# A nanobody against a Thermodesulfobacteriota histidine kinase

The target is a histidine kinase from Thermodesulfobacteriota, possibly a single domain of the full protein. Its binding site is largely helical, with exposed hydrophobic side chains among acidic and basic ones. The binder is a nanobody, and residues are numbered sequentially along each chain rather than by an antibody convention.

Target sequence: MDLFQLREQFSRDGILMCFNGPFSHSIIEEIGIAIRNHLAAENIARMAVQDVFAVYIEMTQNARNYLTRRDISPAEAGSATIVIARRDEFYSVTSGNVILNDDVEQLRTRIDHIKAQAPDELKKLIRQQLRAEVQPGAMGAGIGLMEMAKRASGRLEYSVRPVDGRHSFFTLTAHI

Starting nanobody: EVQLVESGGGLVQAGGSLRLSCVASGITSRIYGMAWYRQPPGNERDWVATILYGDTEYADSVKGRFTVSRDNAKNTLYLQMNSLEPEDTATYYCWDKFTDIWGQGTLVTVSS

This is the structural model for those sequences.
Amino acid sequence: MDLFQLREQFSRDGILMCFNGPFSHSIIEEIGIAIRNHLAAENIARMAVQDVFAVYIEMTQNARNYLTRRDISPAEAGSATIVIARRDEFYSVTSGNVILNDDVEQLRTRIDHIKAQAPDELKKLIRQQLRAEVQPGAMGAGIGLMEMAKRASGRLEYSVRPVDGRHSFFTLTAHI
Amino acid sequence: EVQLVESGGGLVQAGGSLRLSCVASGITSRIYGMAWYRQPPGNERDWVATILYGDTEYADSVKGRFTVSRDNAKNTLYLQMNSLEPEDTATYYCWDKFTDIWGQGTLVTVSS
């Protein structure tokens, strides 16, 4: 690793924070608090700080919950990655983690459906999800994507890159 | 090691008030997304109220009567229940969105 080249790329891309590793609840929160404090100190609108923070939390929790639910070991998955960047007046929050190939089409369908919804419709869908079922594991992931889309005003982008016969690398970016 | 412990349930007359508490331990990120649910006798668990990134939402049946709030310093979620009706009789559970963990529940009985 050439750290100077990495620093130059961070500067070109406006990268404020990059974390690559296993996400524990404590790491997610500690980094989240640091990000919120940093953005607040830059005299940025309080609502934008809250949106970046909320999207960061939802993305990291989704990645963690997926890897745990699918029992993807560190040897299979490598690490999950999160990047927060600023370009001009906009922020981006990007997460990346391995997913099973069997999950790719369901994930595409779900994200595409959510992206098609207006923010007011997303609020209604979140309420519906809260009322619809109380099954273990089902509620958080569904609400999280809708919360992200609501705060990004529908500006979610994703990509899926094949890795091997069982795995693809999933990337999700929210623009705020 | 995440635990959610509800308290404050009991027997109350219709029109009365109760405040439920849910003390969370072992996780700090749960502060951002928690909810109350209730299970009436012989029925399925119903959503009551949610607090998510400071925003609150309520089921229509409790709106205006119930208030969800939190105390970050005590890591505690509250449900203030006013103008209680016999239909509010249920076991009340708190739920953490991020860990998908439930408390053991606290029974509320509203007598006519």

All structures and effects on binding described here come from computational prediction, with none measured in a laboratory. Each variant is built on, and compared with, the working design, meaning the best so far.

## CDR3 near target His25

T99S leaves predicted binding about the same. Binder Thr99 rests against target His25, whereas serine, a methyl group smaller, makes no steady contact. That touch appears to contribute little, and threonine stays.

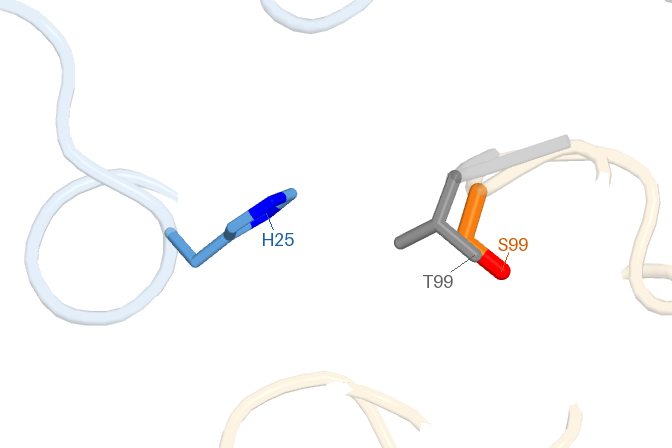
T99S beside target His25, with the old side chain in gray, the new one in orange and target residues in blue. The close-ups each come from a single predicted structure, whose polar contacts are dashed; the description keeps to bonds found in a majority of the models.

F98R is predicted to diminish binding. Binder Phe98 lies against target Ile57, Glu58 and Gln61. Arginine keeps only Gln61 of these, adding a hydrogen bond to target His25 and a salt bridge with Glu29. The polar gains probably fail to repay the lost aromatic packing, and Phe98 remains.

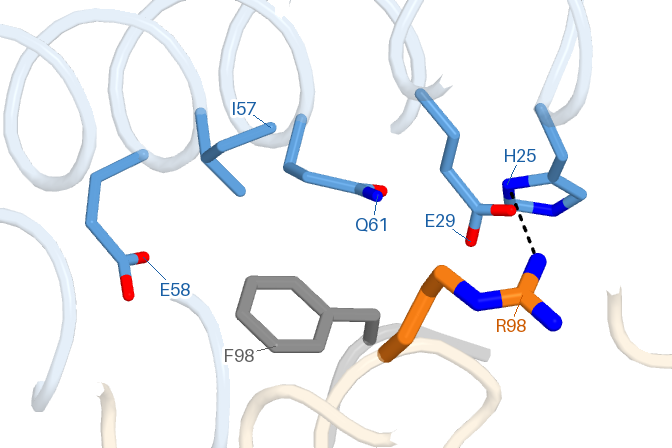
F98R with target His25, Glu29, Ile57, Glu58 and Gln61.

## CDR2 and the neighbouring CDR1

With D55T+E57Q+Y58R, the modelled interaction gets weaker. Binder Asp55 loses its salt bridge with target Arg151, and Gln57 merely leans on target Arg127 where Glu57 paired with both Lys123 and Arg127. Binder position 58 keeps its backbone hydrogen bond to Arg127. Removing two acids and adding a base plausibly suits this positive surface poorly, though no edit is tested alone. The set is dropped.

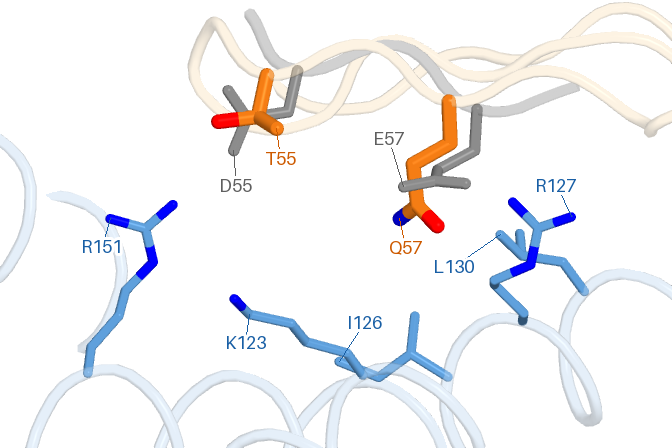
E57Q and D55T with target Lys123, Ile126, Arg127, Leu130 and Arg151.

S29P+Y32R+Y53R ranks far lower and is discarded. The complex cannot be placed with confidence, so only the old contacts offer clues. Binder Ser29 grazes the target, and Tyr32 touches target Phe53. Binder Tyr53 covers target Phe53, Ala54, Ile57, Glu58 and Glu147, hydrogen-bonding to Glu58 and the Ala54 backbone. Losing so connected a ring may be costly, but the second arginine or the stiff proline could also be responsible.

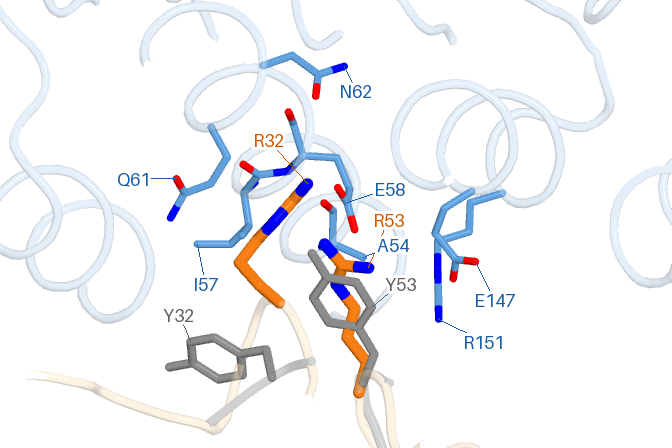
Y53R and Y32R laid onto the earlier design's pose, with target Ala54, Ile57, Glu58, Gln61, Asn62, Glu147 and Arg151.

E57Y is predicted to boost binding and enters the working design. Binder Glu57 gives up its salt bridges, but tyrosine spreads across target Lys123, Ile126, Arg127 and Leu130 and hydrogen-bonds to Lys150. Binder Asp55 also gains a salt bridge with that lysine. Lysine and arginine have long hydrocarbon stems, so this patch can accommodate an uncharged side chain despite its positive charge.

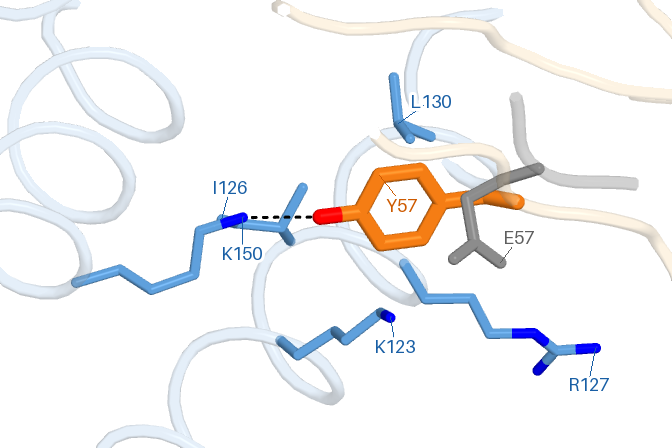
E57Y with target Lys123, Ile126, Arg127, Leu130 and Lys150.

## CDR1 and CDR3 around target Glu29

The modelled interaction hardly changes with T28S. Binder Thr28 hydrogen-bonds to target Glu29, while serine only brushes it. An exposed hydrogen bond competes with water and may be worth little here. The edit is not kept.

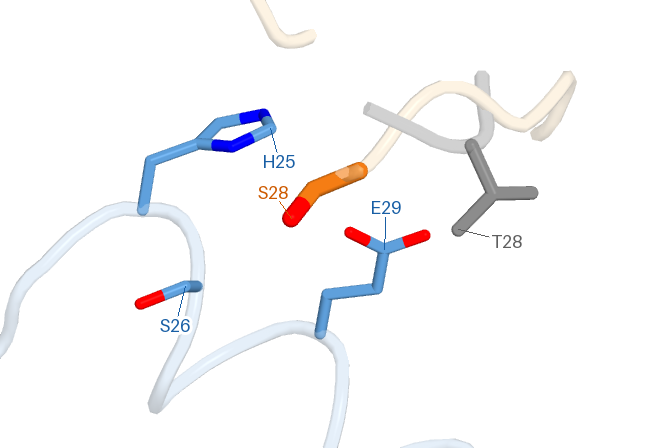
T28S with target His25, Ser26 and Glu29.

T99R ranks higher and is carried forward. Binder Thr99 by now only skims target His25, whereas arginine lies against it and forms a salt bridge with Glu29. Reaching this acid from binder position 99 leaves Phe98 in place, which may explain why arginine fares better here than at 98.

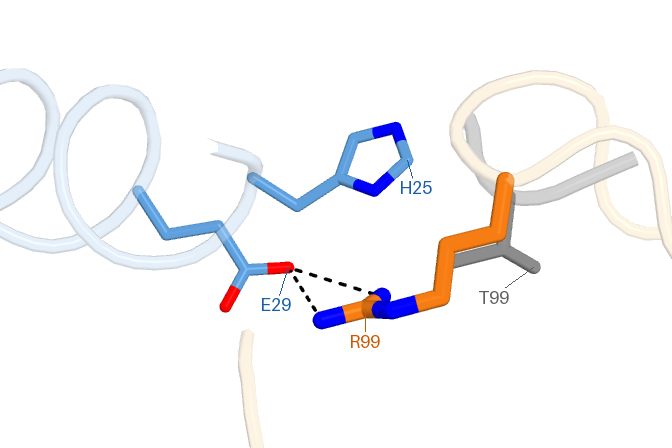
T99R with target His25 and Glu29.

The modelled interaction gets stronger with T28K+R30G+Y32E, and all three edits join the working design. Binder Lys28, replacing a threonine that now has no steady contact, forms a salt bridge with target Glu30 and a backbone hydrogen bond to Glu29. Gly30 removes a binder arginine that sat close to the like-charged target Arg36. Binder Glu32 pairs with Arg36 and hydrogen-bonds to target Gln50, keeping the old tyrosine's contact with Phe53 but not with Glu29.

Unedited binder Ser29 also gains backbone hydrogen bonds to target Glu29 and Arg36 and touches Ile33, while binder Tyr37 loses hold of target Glu133. Better charge matching along CDR1 is a likely explanation, but credit belongs to the group.

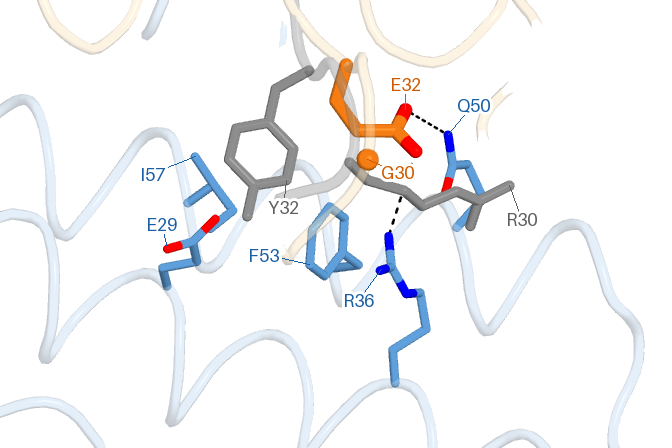
Y32E and R30G with target Glu29, Arg36, Gln50, Phe53 and Ile57.

R99Y makes no appreciable difference to predicted binding, so arginine stays. Tyrosine still lies against target His25 and replaces the salt bridge to Glu29 with a hydrogen bond, while binder Phe98 gains a backbone hydrogen bond to target Gln61. Length and a polar tip seem to matter more at binder position 99 than charge itself.

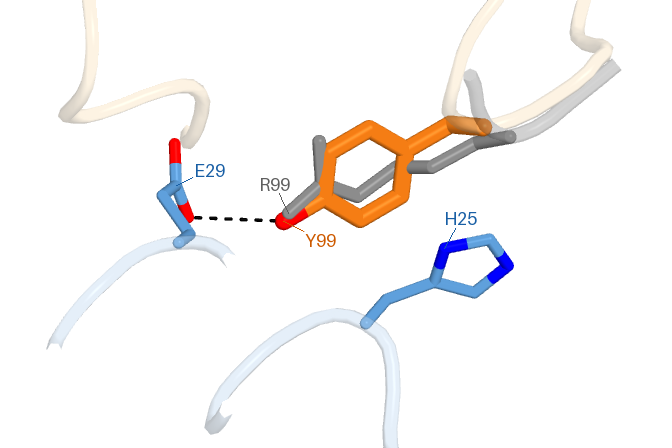
R99Y with target His25 and Glu29.

## Around target Leu130

T50S ranks about level and is not adopted. Both binder side chains touch target Leu130, suggesting that threonine's methyl group is dispensable. Binder Leu52 loses contact with target Glu147 at no evident cost.

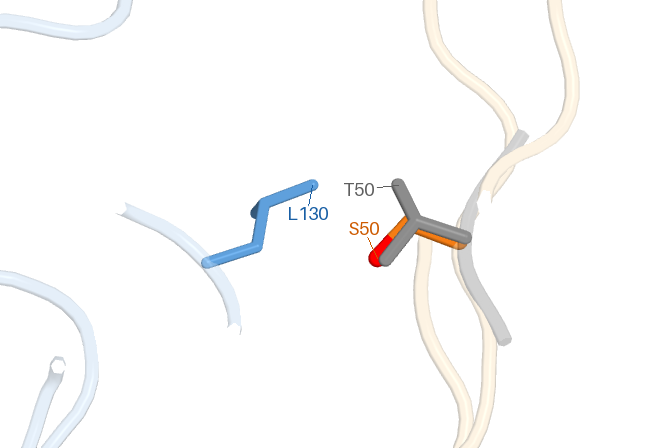
T50S beside target Leu130.

With Y57L, predicted binding holds roughly steady. Leucine only grazes target Ile126 and Arg127, giving up tyrosine's broad coverage and its hydrogen bond to Lys150. The contacts do not explain why so little changes. Binder Tyr57 is retained.

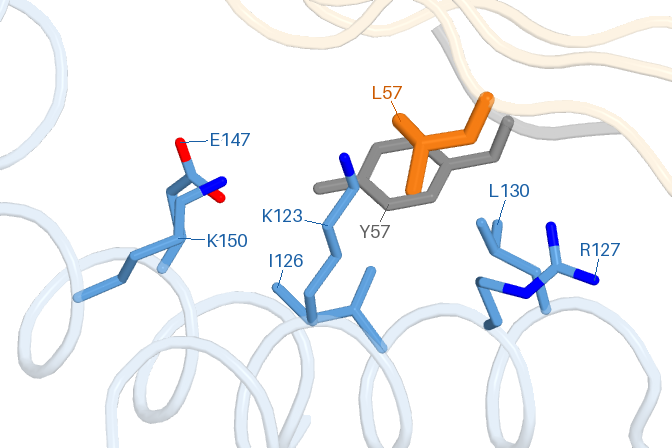
Y57L with target Lys123, Ile126, Arg127, Leu130, Glu147 and Lys150.

## Across the three loops

S29V+D55L+F98Y is predicted to diminish binding sharply. Binder Val29 touches target Glu29 and Phe53 but lacks serine's hydrogen bonds to Glu29 and Arg36. Leu55 escapes aspartate's proximity to the like-charged target Glu147, yet forfeits salt bridges with Lys150 and Arg151. Binder Tyr98 extends its contacts to target His25, Ile28 and Glu29. The polar losses may outweigh this added packing, though the edits cannot be judged separately, and none is kept.

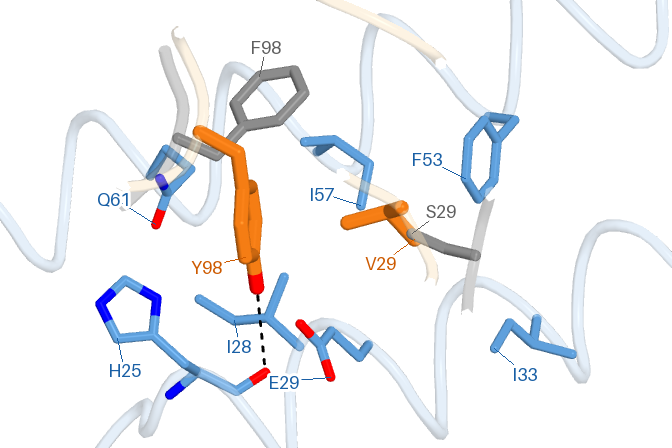
F98Y and S29V with target His25, Ile28, Glu29, Ile33, Phe53, Ile57 and Gln61.

Y57F ranks lower, and tyrosine stays. Phenylalanine covers the same target residues, Lys123, Ile126, Arg127 and Leu130, but has no hydroxyl to offer Lys150. The hydroxyl therefore seems useful when a ring occupies binder position 57. It cannot be a general requirement, because leucine also lacks it and ranks level with tyrosine.

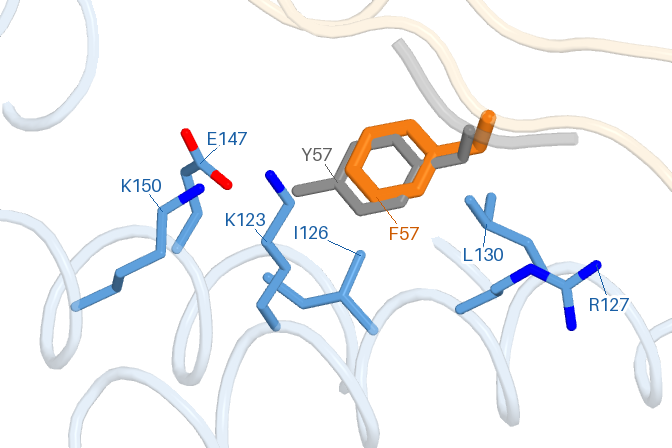
Y57F with target Lys123, Ile126, Arg127, Leu130, Glu147 and Lys150.

Under E32Q+L52P+Y57W, the modelled interaction gets much weaker. Binder Gln32 keeps contact with target Phe53 but loses the links to Arg36 and Gln50. Pro52 only skirts target Glu147, which leucine lay against, and Trp57 touches Lys150 without hydrogen-bonding to it. Unedited binder Tyr53 loses target Glu58, and Trp47 loses Arg127. Proline and the bulky tryptophan may distort CDR2, although the lost CDR1 salt bridge could matter as much. The working design is unchanged.

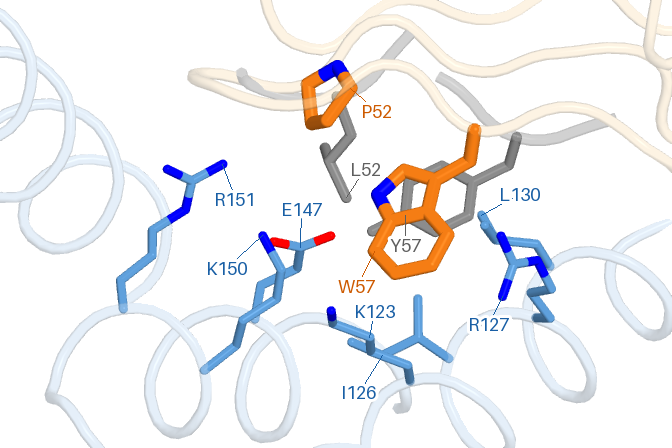
Y57W and L52P with target Lys123, Ile126, Arg127, Leu130, Glu147, Lys150 and Arg151.

G30S+L52F+F98Y ranks far lower and is set aside. Binder Ser30 makes no steady contact where glycine brushed target Arg36, and its neighbour Ser29 loses its hydrogen bonds to target Glu29 and Arg36. Binder Phe52 adds target Glu58 and Ile143 to leucine's contact with Glu147, while Tyr98 keeps the same partners as phenylalanine. Glycine may permit a backbone shape that CDR1 needs, but the larger ring at 52 or the F98Y edit could equally be at fault.

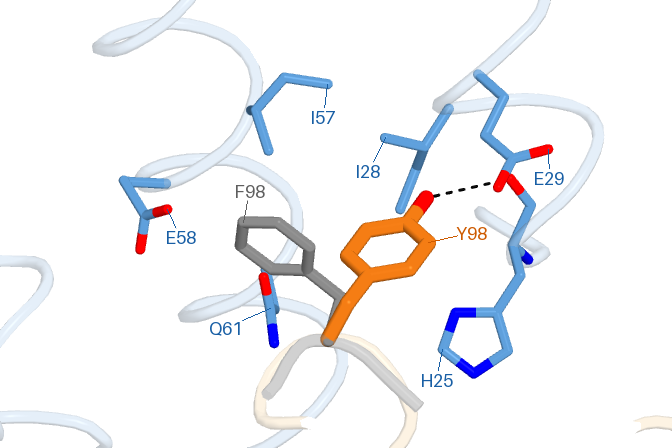
F98Y with target His25, Ile28, Glu29, Ile57, Glu58 and Gln61.

## CDR3 beside the target loop

D100T has little effect on predicted binding and is not kept. Binder Asp100 has only marginal contact with target Pro136 and Gly137, and threonine has no steady partner. This position appears peripheral in the working design.

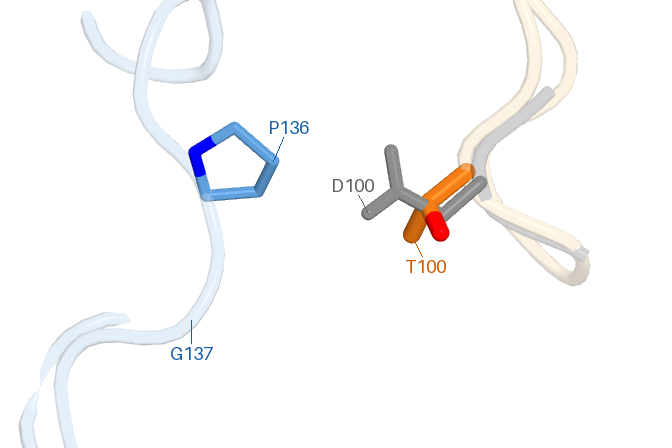
D100T with target Pro136 and Gly137.

## What the target asks of a binder

The best design carries T28K+R30G+Y32E+E57Y+T99R. It ranks far higher than the starting nanobody, and its interface is predicted with confidence.

Final nanobody: EVQLVESGGGLVQAGGSLRLSCVASGIKSGIEGMAWYRQPPGNERDWVATILYGDTYYADSVKGRFTVSRDNAKNTLYLQMNSLEPEDTATYYCWDKFRDIWGQGTLVTVSS

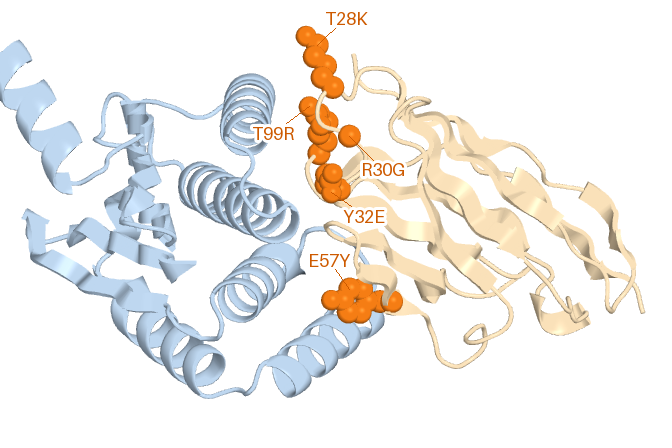
The whole final complex, with the target in pale blue, the binder in pale orange and side chains that differ from the start as orange spheres.

The predictions favor aromatic binder residues over the central patch: Phe98 against target Ile57 and Gln61, and Tyr53 across target Phe53, Ala54 and Ile57. Binder Lys97 pairs with target Glu58 alongside. Around target Leu130, binder Trp47 and a small residue at 50 supply packing, with tyrosine or leucine preferred at 57.

Around these contacts, the models favor matching local charge. Binder Lys28 faces target Glu30, Glu32 faces Arg36, Asp55 faces Lys150 and Arg151, and Asp60 faces Arg127 and Arg131. Binder position 99 suits arginine or tyrosine, both long enough to reach target Glu29. Ser29 and Gly30 accompany a well hydrogen-bonded CDR1 backbone. Support for individual CDR1 residues and for Tyr53 and Asp55 comes from combined edits, while Trp47, Asp60 and Lys97 are supported by contacts alone.

The predictions argue against arginine at binder position 98 and phenylalanine at 57. More tentatively, they discourage proline at 29 or 52, replacing Tyr53, neutralizing the acids at 32 and 55, and adding bulk at the expense of CDR1's hydrogen bonds.